The surface covered by this binder mixed exposed aromatic side chains with charged residues, spread over the strands and loops of a cupin type-1 domain-containing protein from Hungatella.

The target sequence, possibly one domain of that protein, was: MKTVVIEDIRPDNDYGLIVQMPEEGNVYQDDYFYWKGSLIPACFQTNRISTGTMKTWHRDPVFQKLEFHEDYEKFVFLTGTALFPVADTRDGAVCDESFRVLRVSPGTEVLVPPGKAHFMPVAEGDEPVRITVVCPEMPFYHVFLSEAVRAEAKE

We started from a helical minibinder of 83 residues: MKPMSPDELIRELARALMKLKEEGDSEDEIRAVINQWMPDSEADEVMELLREAGDEEELYELLREEFGDNAEEILSYYFVRPR

Structure prediction before any mutation:
Amino acid sequence: MKTVVIEDIRPDNDYGLIVQMPEEGNVYQDDYFYWKGSLIPACFQTNRISTGTMKTWHRDPVFQKLEFHEDYEKFVFLTGTALFPVADTRDGAVCDESFRVLRVSPGTEVLVPPGKAHFMPVAEGDEPVRITVVCPEMPFYHVFLSEAVRAEAKE
Amino acid sequence: MKPMSPDELIRELARALMKLKEEGDSEDEIRAVINQWMPDSEADEVMELLREAGDEEELYELLREEFGDNAEEILSYYFVRPR
Repeated sequence: MKTVVIEDIRPDNDYGLIVQMPEEGNVYQDDYFYWKGSLIPACFQTNRISTGTMKTWHRDPVFQKLEFHEDYEKFVFLTGTALFPVADTRDGAVCDESFRVLRVSPGTEVLVPPGKAHFMPVAEGDEPVRITVVCPEMPFYHVFLSEAVRAEAKE
Repeated sequence: MKPMSPDELIRELARALMKLKEEGDSEDEIRAVINQWMPDSEADEVMELLREAGDEEELYELLREEFGDNAEEILSYYFVRPR
């Protein structure tokens, strides 16, 4: 099985994700409420949008099965440190050499474009990962790395 | 583009797991891969079938017998669908 080094997610990246870091956003706060506005709006191909809540637990960060969609998917990371697998696709197949595992901290927003392969993150530590997902109801397509890949922390 | 058929799903699973077994990867690592497809309770059964199988084709037949026509619902249902 292959190994990749875990990378911290970056807003300026070459793996095709649109990212807002936890310290970014349009903040308004007074003695009644706090608001932090997103800087990365989603433009969906449809006006029928749904939300989901995802919770994942710690397990070995080994991946082979991925999925992609035909529209954007917005992930709002709420708790835990996530290990998020991503890869490019071409003609409905994964590009093995593009595969990465990204460490994502709570408060991060990620917009996953159509055709970007990904999968449910695993939790790096003992705190479960919680994510709000916003997307259309849409099909998912399975794609597979040619072999399983383990993610390892940088020494 | 259309979803994979039950047969295609079983083929991909058999291929992935037999490769891991032949490479001598740990049972914990193999289970992590199986859990991308199914919860722990069903993963236990698949681990037993993997231990029995001598090659990929035998594993495919054992998995096909285990899941039958329900493979799409069981193996692909694990994410991104409303419950």

Every structure and binding effect here was predicted by computer, and none was measured in a laboratory. Each trial made two mutations in the running best binder and was judged against it.

## Trial 1: The N-terminus and helix 1

M1P+K19R left predicted binding essentially unchanged, so the starting design stayed. Proline still rested on the target's F68 and Y141, but lost methionine's contact with target G92 and its backbone hydrogen bond to Y141. Arginine gained a hydrogen bond to the backbone of target S146 and a salt bridge with E147. The gains and losses may have cancelled.

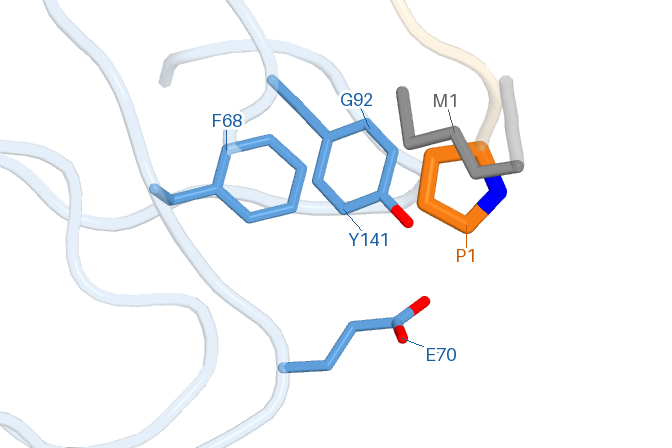
M1P near target F68, G92 and Y141, with the old side chain gray, the new one orange and target residues blue. In every panel, a dashed line is a polar contact in that particular model; the description keeps to bonds found in a majority of the models.

## Trial 2: The N-terminus and an aromatic swap

M1P+W37F was predicted to bind better and became the running best. Proline made the same contacts as before, and phenylalanine, like tryptophan, lay against the target's K65 and F144. Binder R15 gained a hydrogen bond to the backbone of target S146, while binder L75 lost its backbone bond to K65. Perhaps the smaller ring fitted more comfortably, though W37F was never tested alone.

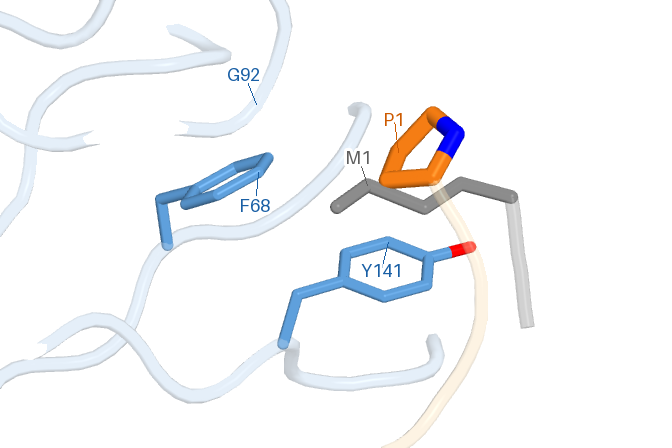
M1P beside target F68, G92 and Y141.

## Trial 3: The end of helix 1

With L20E+E23Y, predicted affinity decreased sharply, and the pair was dropped. L20 had grazed the target's M1 and A148, while E23 had bonded to that methionine's backbone despite sitting near the acidic target E147. The variant could not be placed reliably. Losing that bond, or putting a charge in place of a hydrophobic leucine, may have been costly.

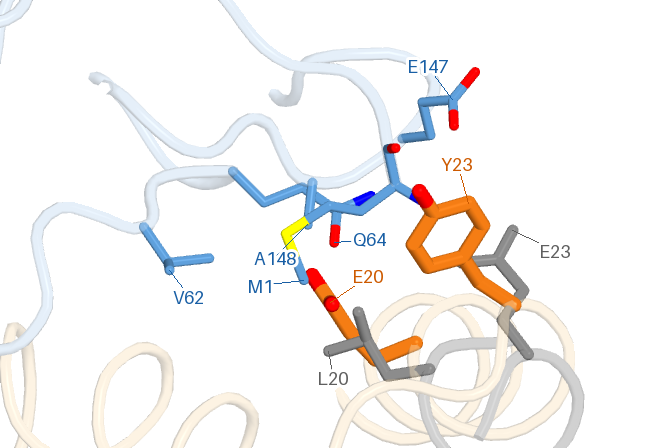
L20E+E23Y laid onto the earlier pose, near target M1, E147 and A148.

## Trial 4: Two charges removed

K2N+D28A came out about level in the prediction and was not kept. Position 2 only brushed the target's Y141 either way. Alanine removed a negative charge beside target D60, and binder Y78 settled against target M120. Both changes looked favorable, so the contacts did not explain the flat result.

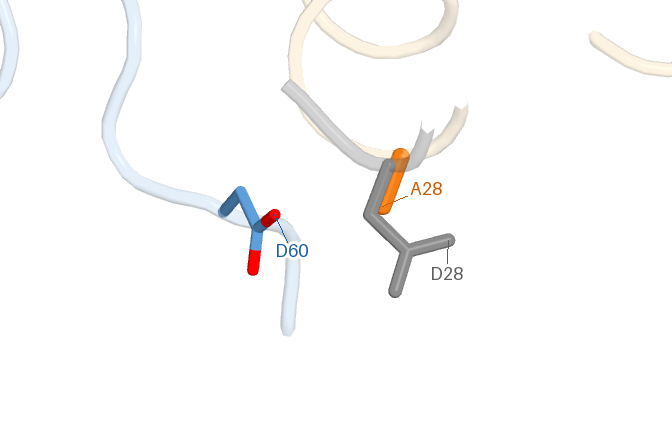
D28A opposite target D60.

## Trial 5: Positive charges on helix 2

E29K+A32R was predicted to be very harmful and was discarded. E29 had formed a salt bridge with the target's R150 and leaned on its M1 and V62, while A32 had lightly touched target D60 and V62. No dependable arrangement emerged for the variant. Repulsion from R150 was one plausible cause, and the bulk of the new arginine another.

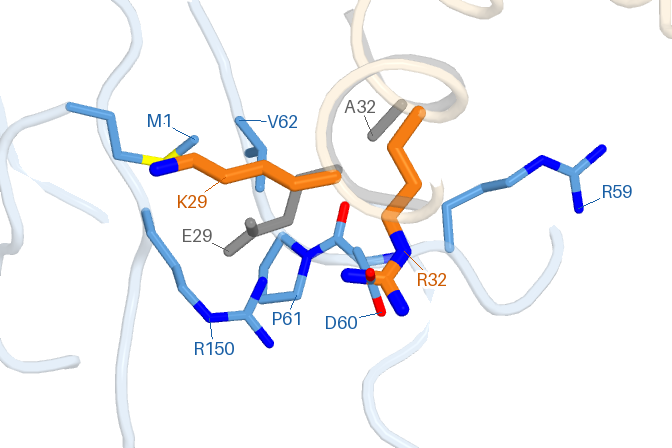
E29K+A32R superimposed on the earlier pose, with target D60, V62 and R150.

## Trial 6: One ring added, one removed

Predicted binding was greatly reduced by E12W+F79Q, so we left the pair behind. Tryptophan kept glutamate's contact with the target's F144 and added Q64, while glutamine lay on target F140. However, binder P1, P3 and M4 lost their respective contacts with target F68, Y141 and H142. That loosening of the N-terminus may have outweighed the gains.

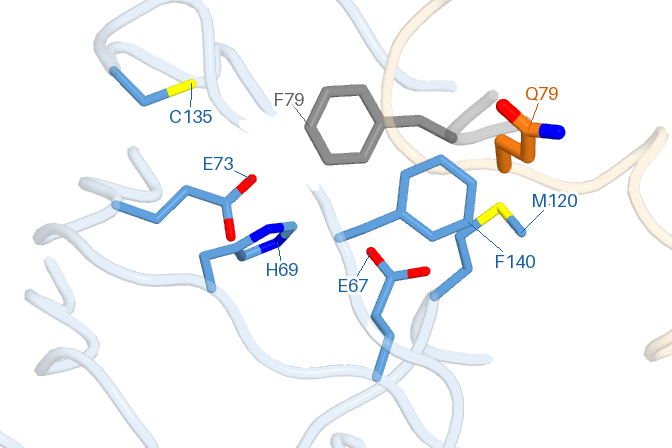
F79Q among target E67, M120 and F140.

## Trial 7: Two charge reversals

K2E+E29K was predicted to bind worse and was rejected. Position 2 remained at the fringe of the target's Y141. Lysine at 29 still touched target M1, V62 and R150, but the salt bridge had become a meeting of two positive charges, which seemed the likelier source of the loss.

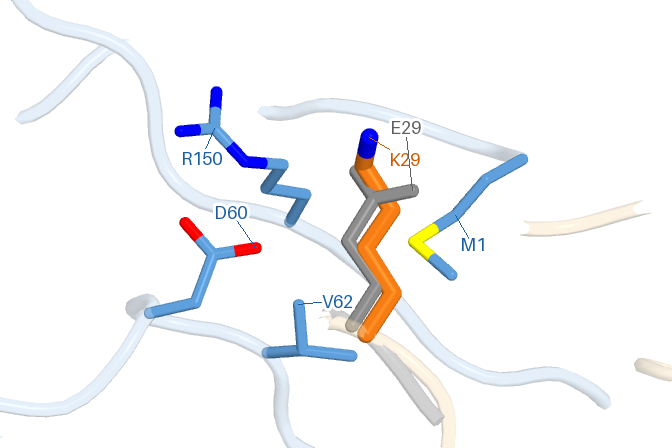
E29K facing target M1, V62 and R150.

## Trial 8: Helix 2 and the tail

N35L+V80A was predicted to be harmless, but did not displace the running best. Leucine gave up asparagine's hydrogen bond to the target's R59, and position 80 had no lasting target contact before or after. That bond apparently mattered little, unless a new contact between binder Y78 and target M120 made up for it.

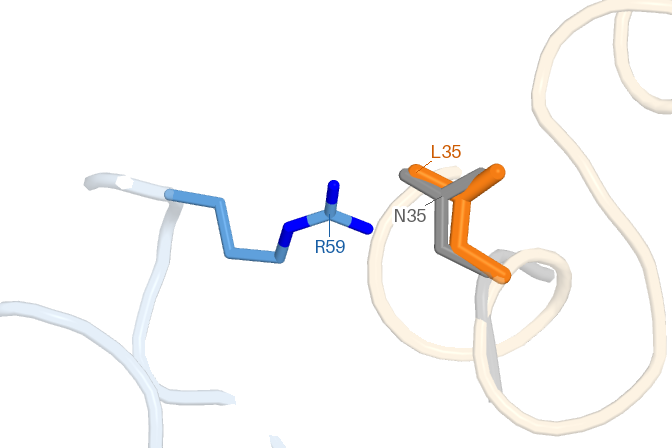
N35L next to target R59.

## Trial 9: Positions 36 and 79

Q36R+F79L came out far behind in the prediction and was dropped. Q36 had nestled among the target's F63, K65 and F119, hydrogen bonding to the backbone of Q64 and K65. F79 had only skimmed target E67 and M120. The variant's placement was uncertain, but the longer arginine, whose side chain cannot accept hydrogen bonds, probably could not reproduce glutamine's network.

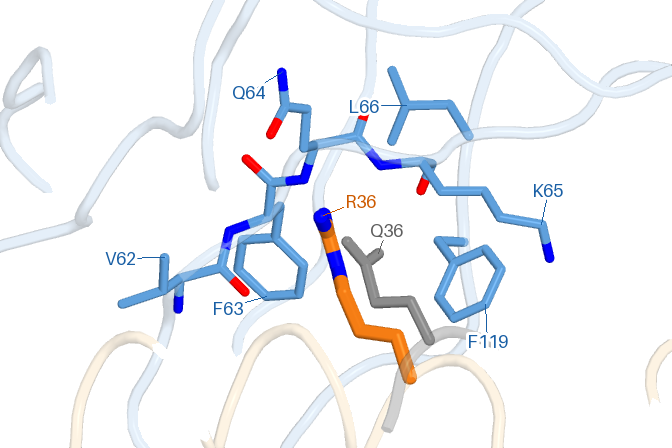
Q36R laid onto the earlier pose, among target F63, Q64, K65 and F119.

## Trial 10: Positions 9 and 78

Predicted affinity decreased steeply with L9P+Y78F, and neither mutation was kept. L9 had rested on the target's H142 and F144, whereas Y78 had hardly reached F140. There was no trustworthy complex to inspect afterward. Proline lacks the backbone hydrogen bond donor that a helix uses, so it may have distorted helix 1.

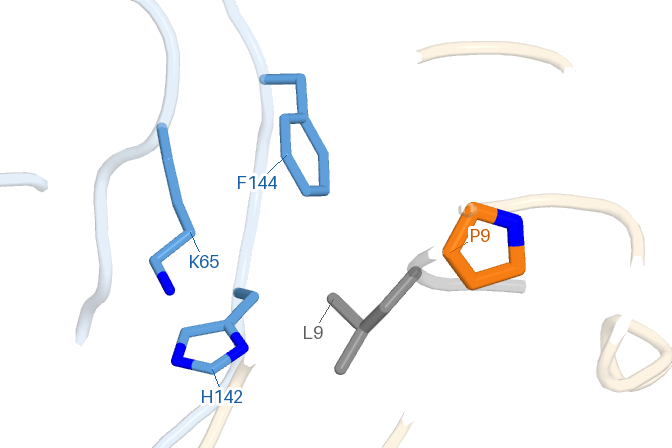
L9P near target K65, H142 and F144.

## Trial 11: A charge reversal and a longer branch

E23K+V33L reduced predicted binding, leaving the running best in place. Lysine turned the repulsion from the target's E147 into a salt bridge, and leucine met target V62 and A148 more fully than valine had. But binder positions 23 and 15 lost their hydrogen bonds to the target backbone, with binder D25 and K19 taking over. The contacts offered no clear reason for the decline.

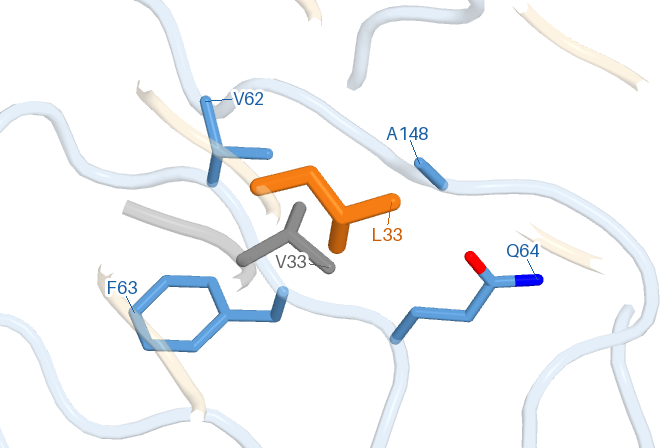
V33L beside target V62, Q64 and A148.

## Trial 12: Neighboring rings in the tail

Y78H+F79D improved predicted binding, and both mutations were carried forward. The old rings had made only glancing contacts, as did the new histidine. Aspartate lay against the target's F140 and hydrogen bonded to H142, despite the nearby negative charge of target E67. Binder P82 also gained contacts with target T51 and V133. The new bond and a resettled tail may both have contributed.

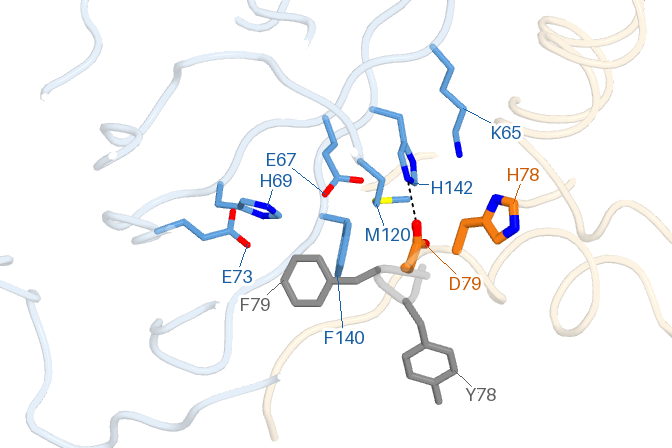
Y78H+F79D with target E67, M120, F140 and H142.

## Trial 13: One acid added, one removed

A16E+E29Q was predicted to bind much worse and was discarded. Glutamate at 16 reached further than alanine, bonding to the target's Q64 and the backbone of A148. Glutamine at 29, however, lost the salt bridge to target R150 and most of the contact with target M1 and V62. Binder E23 also lost its hydrogen bond. Again, the charge at 29 appeared important, although crowding at 16 could not be excluded.

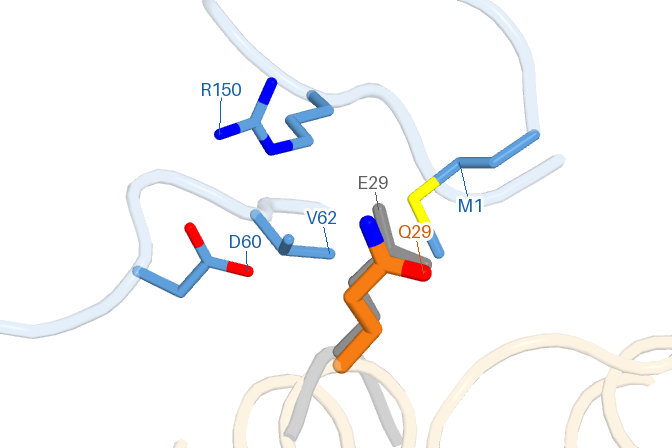
E29Q near target M1, V62 and R150.

## Trial 14: Two acids replaced

E29K+D79S greatly reduced predicted binding and went no further. Lysine once more faced the target's positive R150, while serine lost aspartate's hydrogen bond to target H142 and scarcely reached F140. Each mutation removed a polar interaction, so both could have shared in the loss.

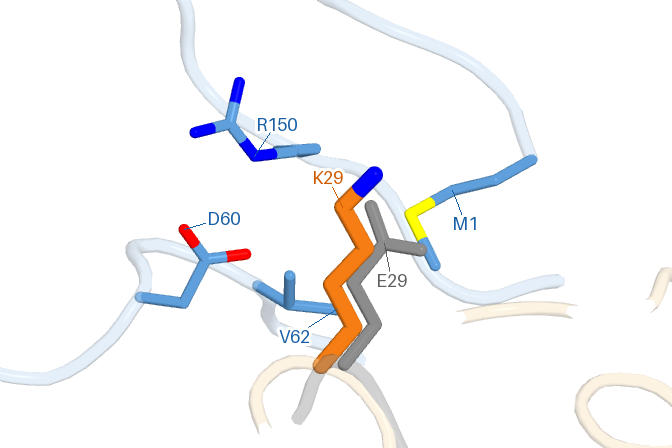
E29K with target M1, D60, V62 and R150.

## Trial 15: Helix 1 and the tail

In the prediction, K19E+V80L came out behind, so it was set aside. Leucine reached the target's M54, M120 and F140, where valine had only brushed F140, but binder P82 slipped off target V133. Glutamate at 19 weakened the contact that lysine had made with target E147, possibly because the two acids repelled each other.

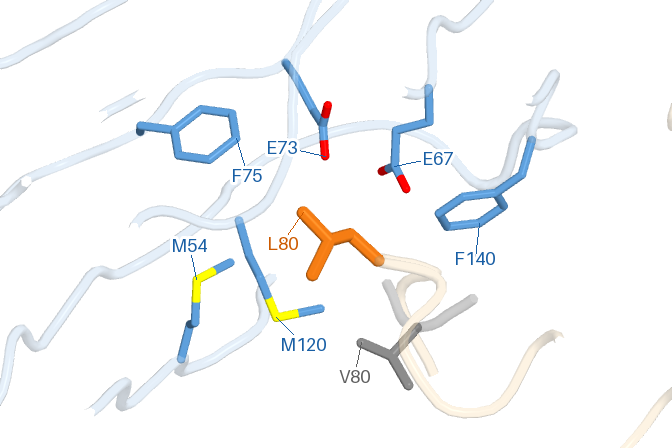
V80L among target M54, M120 and F140.

## Trial 16: Along helix 2

A32P+F37L was predicted to be harmful and was not retained. Proline kept alanine's contact with the target's V62 and added D60, but may have strained the helix. Leucine stayed against target K65 and lost F144, suggesting that an aromatic ring was better suited to spanning the two.

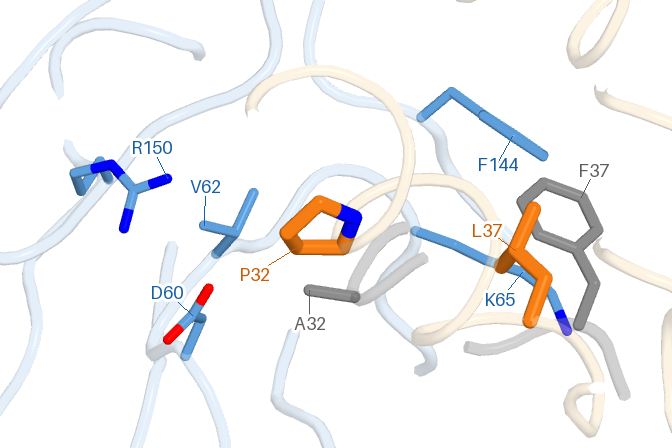
A32P+F37L alongside target D60, V62, K65 and F144.

## Trial 17: Positions 28 and 35

Predicted affinity increased with D28S+N35L, which became the running best. Aspartate had placed a negative charge beside the target's D60, and serine offered it a hydrogen bond instead. Position 35 only grazed target R59 either way. Since N35L and D28A had each appeared in a neutral pair, serine's bond was a plausible explanation, though no variant isolated it.

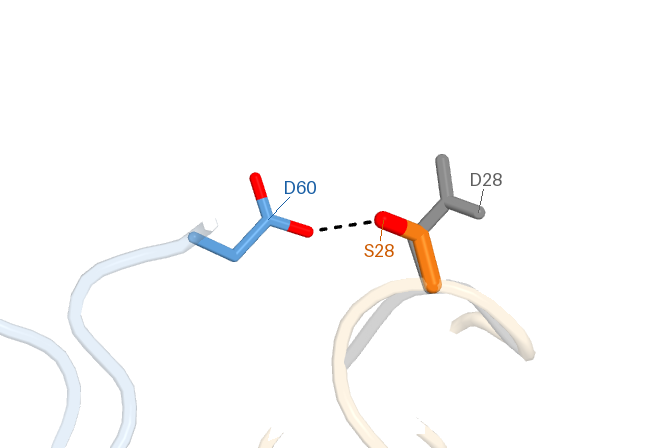
D28S opposite target D60.

## Trial 18: Positions 19 and 82

K19R+P82N made no appreciable difference to predicted binding and was not adopted. Where lysine had made faint contact, arginine again bonded to the backbone of the target's S146 and paired with E147. Asparagine exchanged proline's contacts with target S50 and C135 for one with F140. As in trial 1, the added salt bridge came without a net gain, perhaps offset by the accompanying mutation.

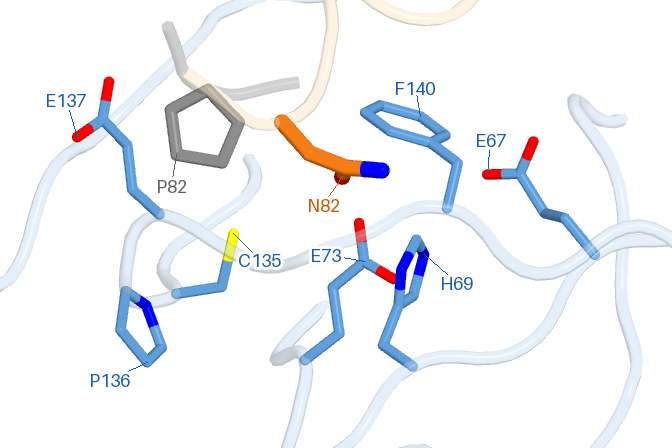
P82N near target C135 and F140.

## What this target wanted

The best design overall came from trial 17 and carried M1P+D28S+N35L+W37F+Y78H+F79D. It was predicted to bind far better than the start, with a confidently modelled interface.

Its sequence was: PKPMSPDELIRELARALMKLKEEGDSESEIRAVILQFMPDSEADEVMELLREAGDEEELYELLREEFGDNAEEILSYHDVRPR

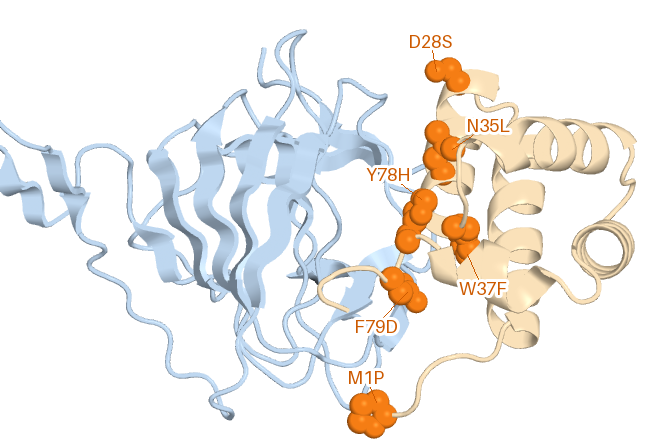
The whole final complex, with the target pale blue, the binder pale orange and side chains that differ from the start as orange spheres.

So what did the predictions favor? Because mutations came in pairs, each preference was an inference. The best supported was glutamate at binder position 29, facing the target's R150, since every variant that replaced it fell behind. On the same helix, the predictions favored glutamine at 36 to bond with the target backbone, phenylalanine at 37 against target K65 and F144, and a small, neutral hydrogen bond donor at 28 opposite target D60.

They also favored nonpolar cover for the target's exposed rings, with binder P1, P3, M4 and L9 spread over target F68, Y141, H142 and F144. In the binder's tail, polar residues were preferred at 78 and 79, with histidine on target M120 and aspartate bonded to target H142.

The changes to avoid, by these predictions, were removing or reversing the charge at 29, putting proline into helix 1 or 2, and introducing a charge at 16, 20 or 36. Extra contacts were often not enough, and the favored designs made their gains while keeping those of binder positions 9, 29, 36 and 37 in place.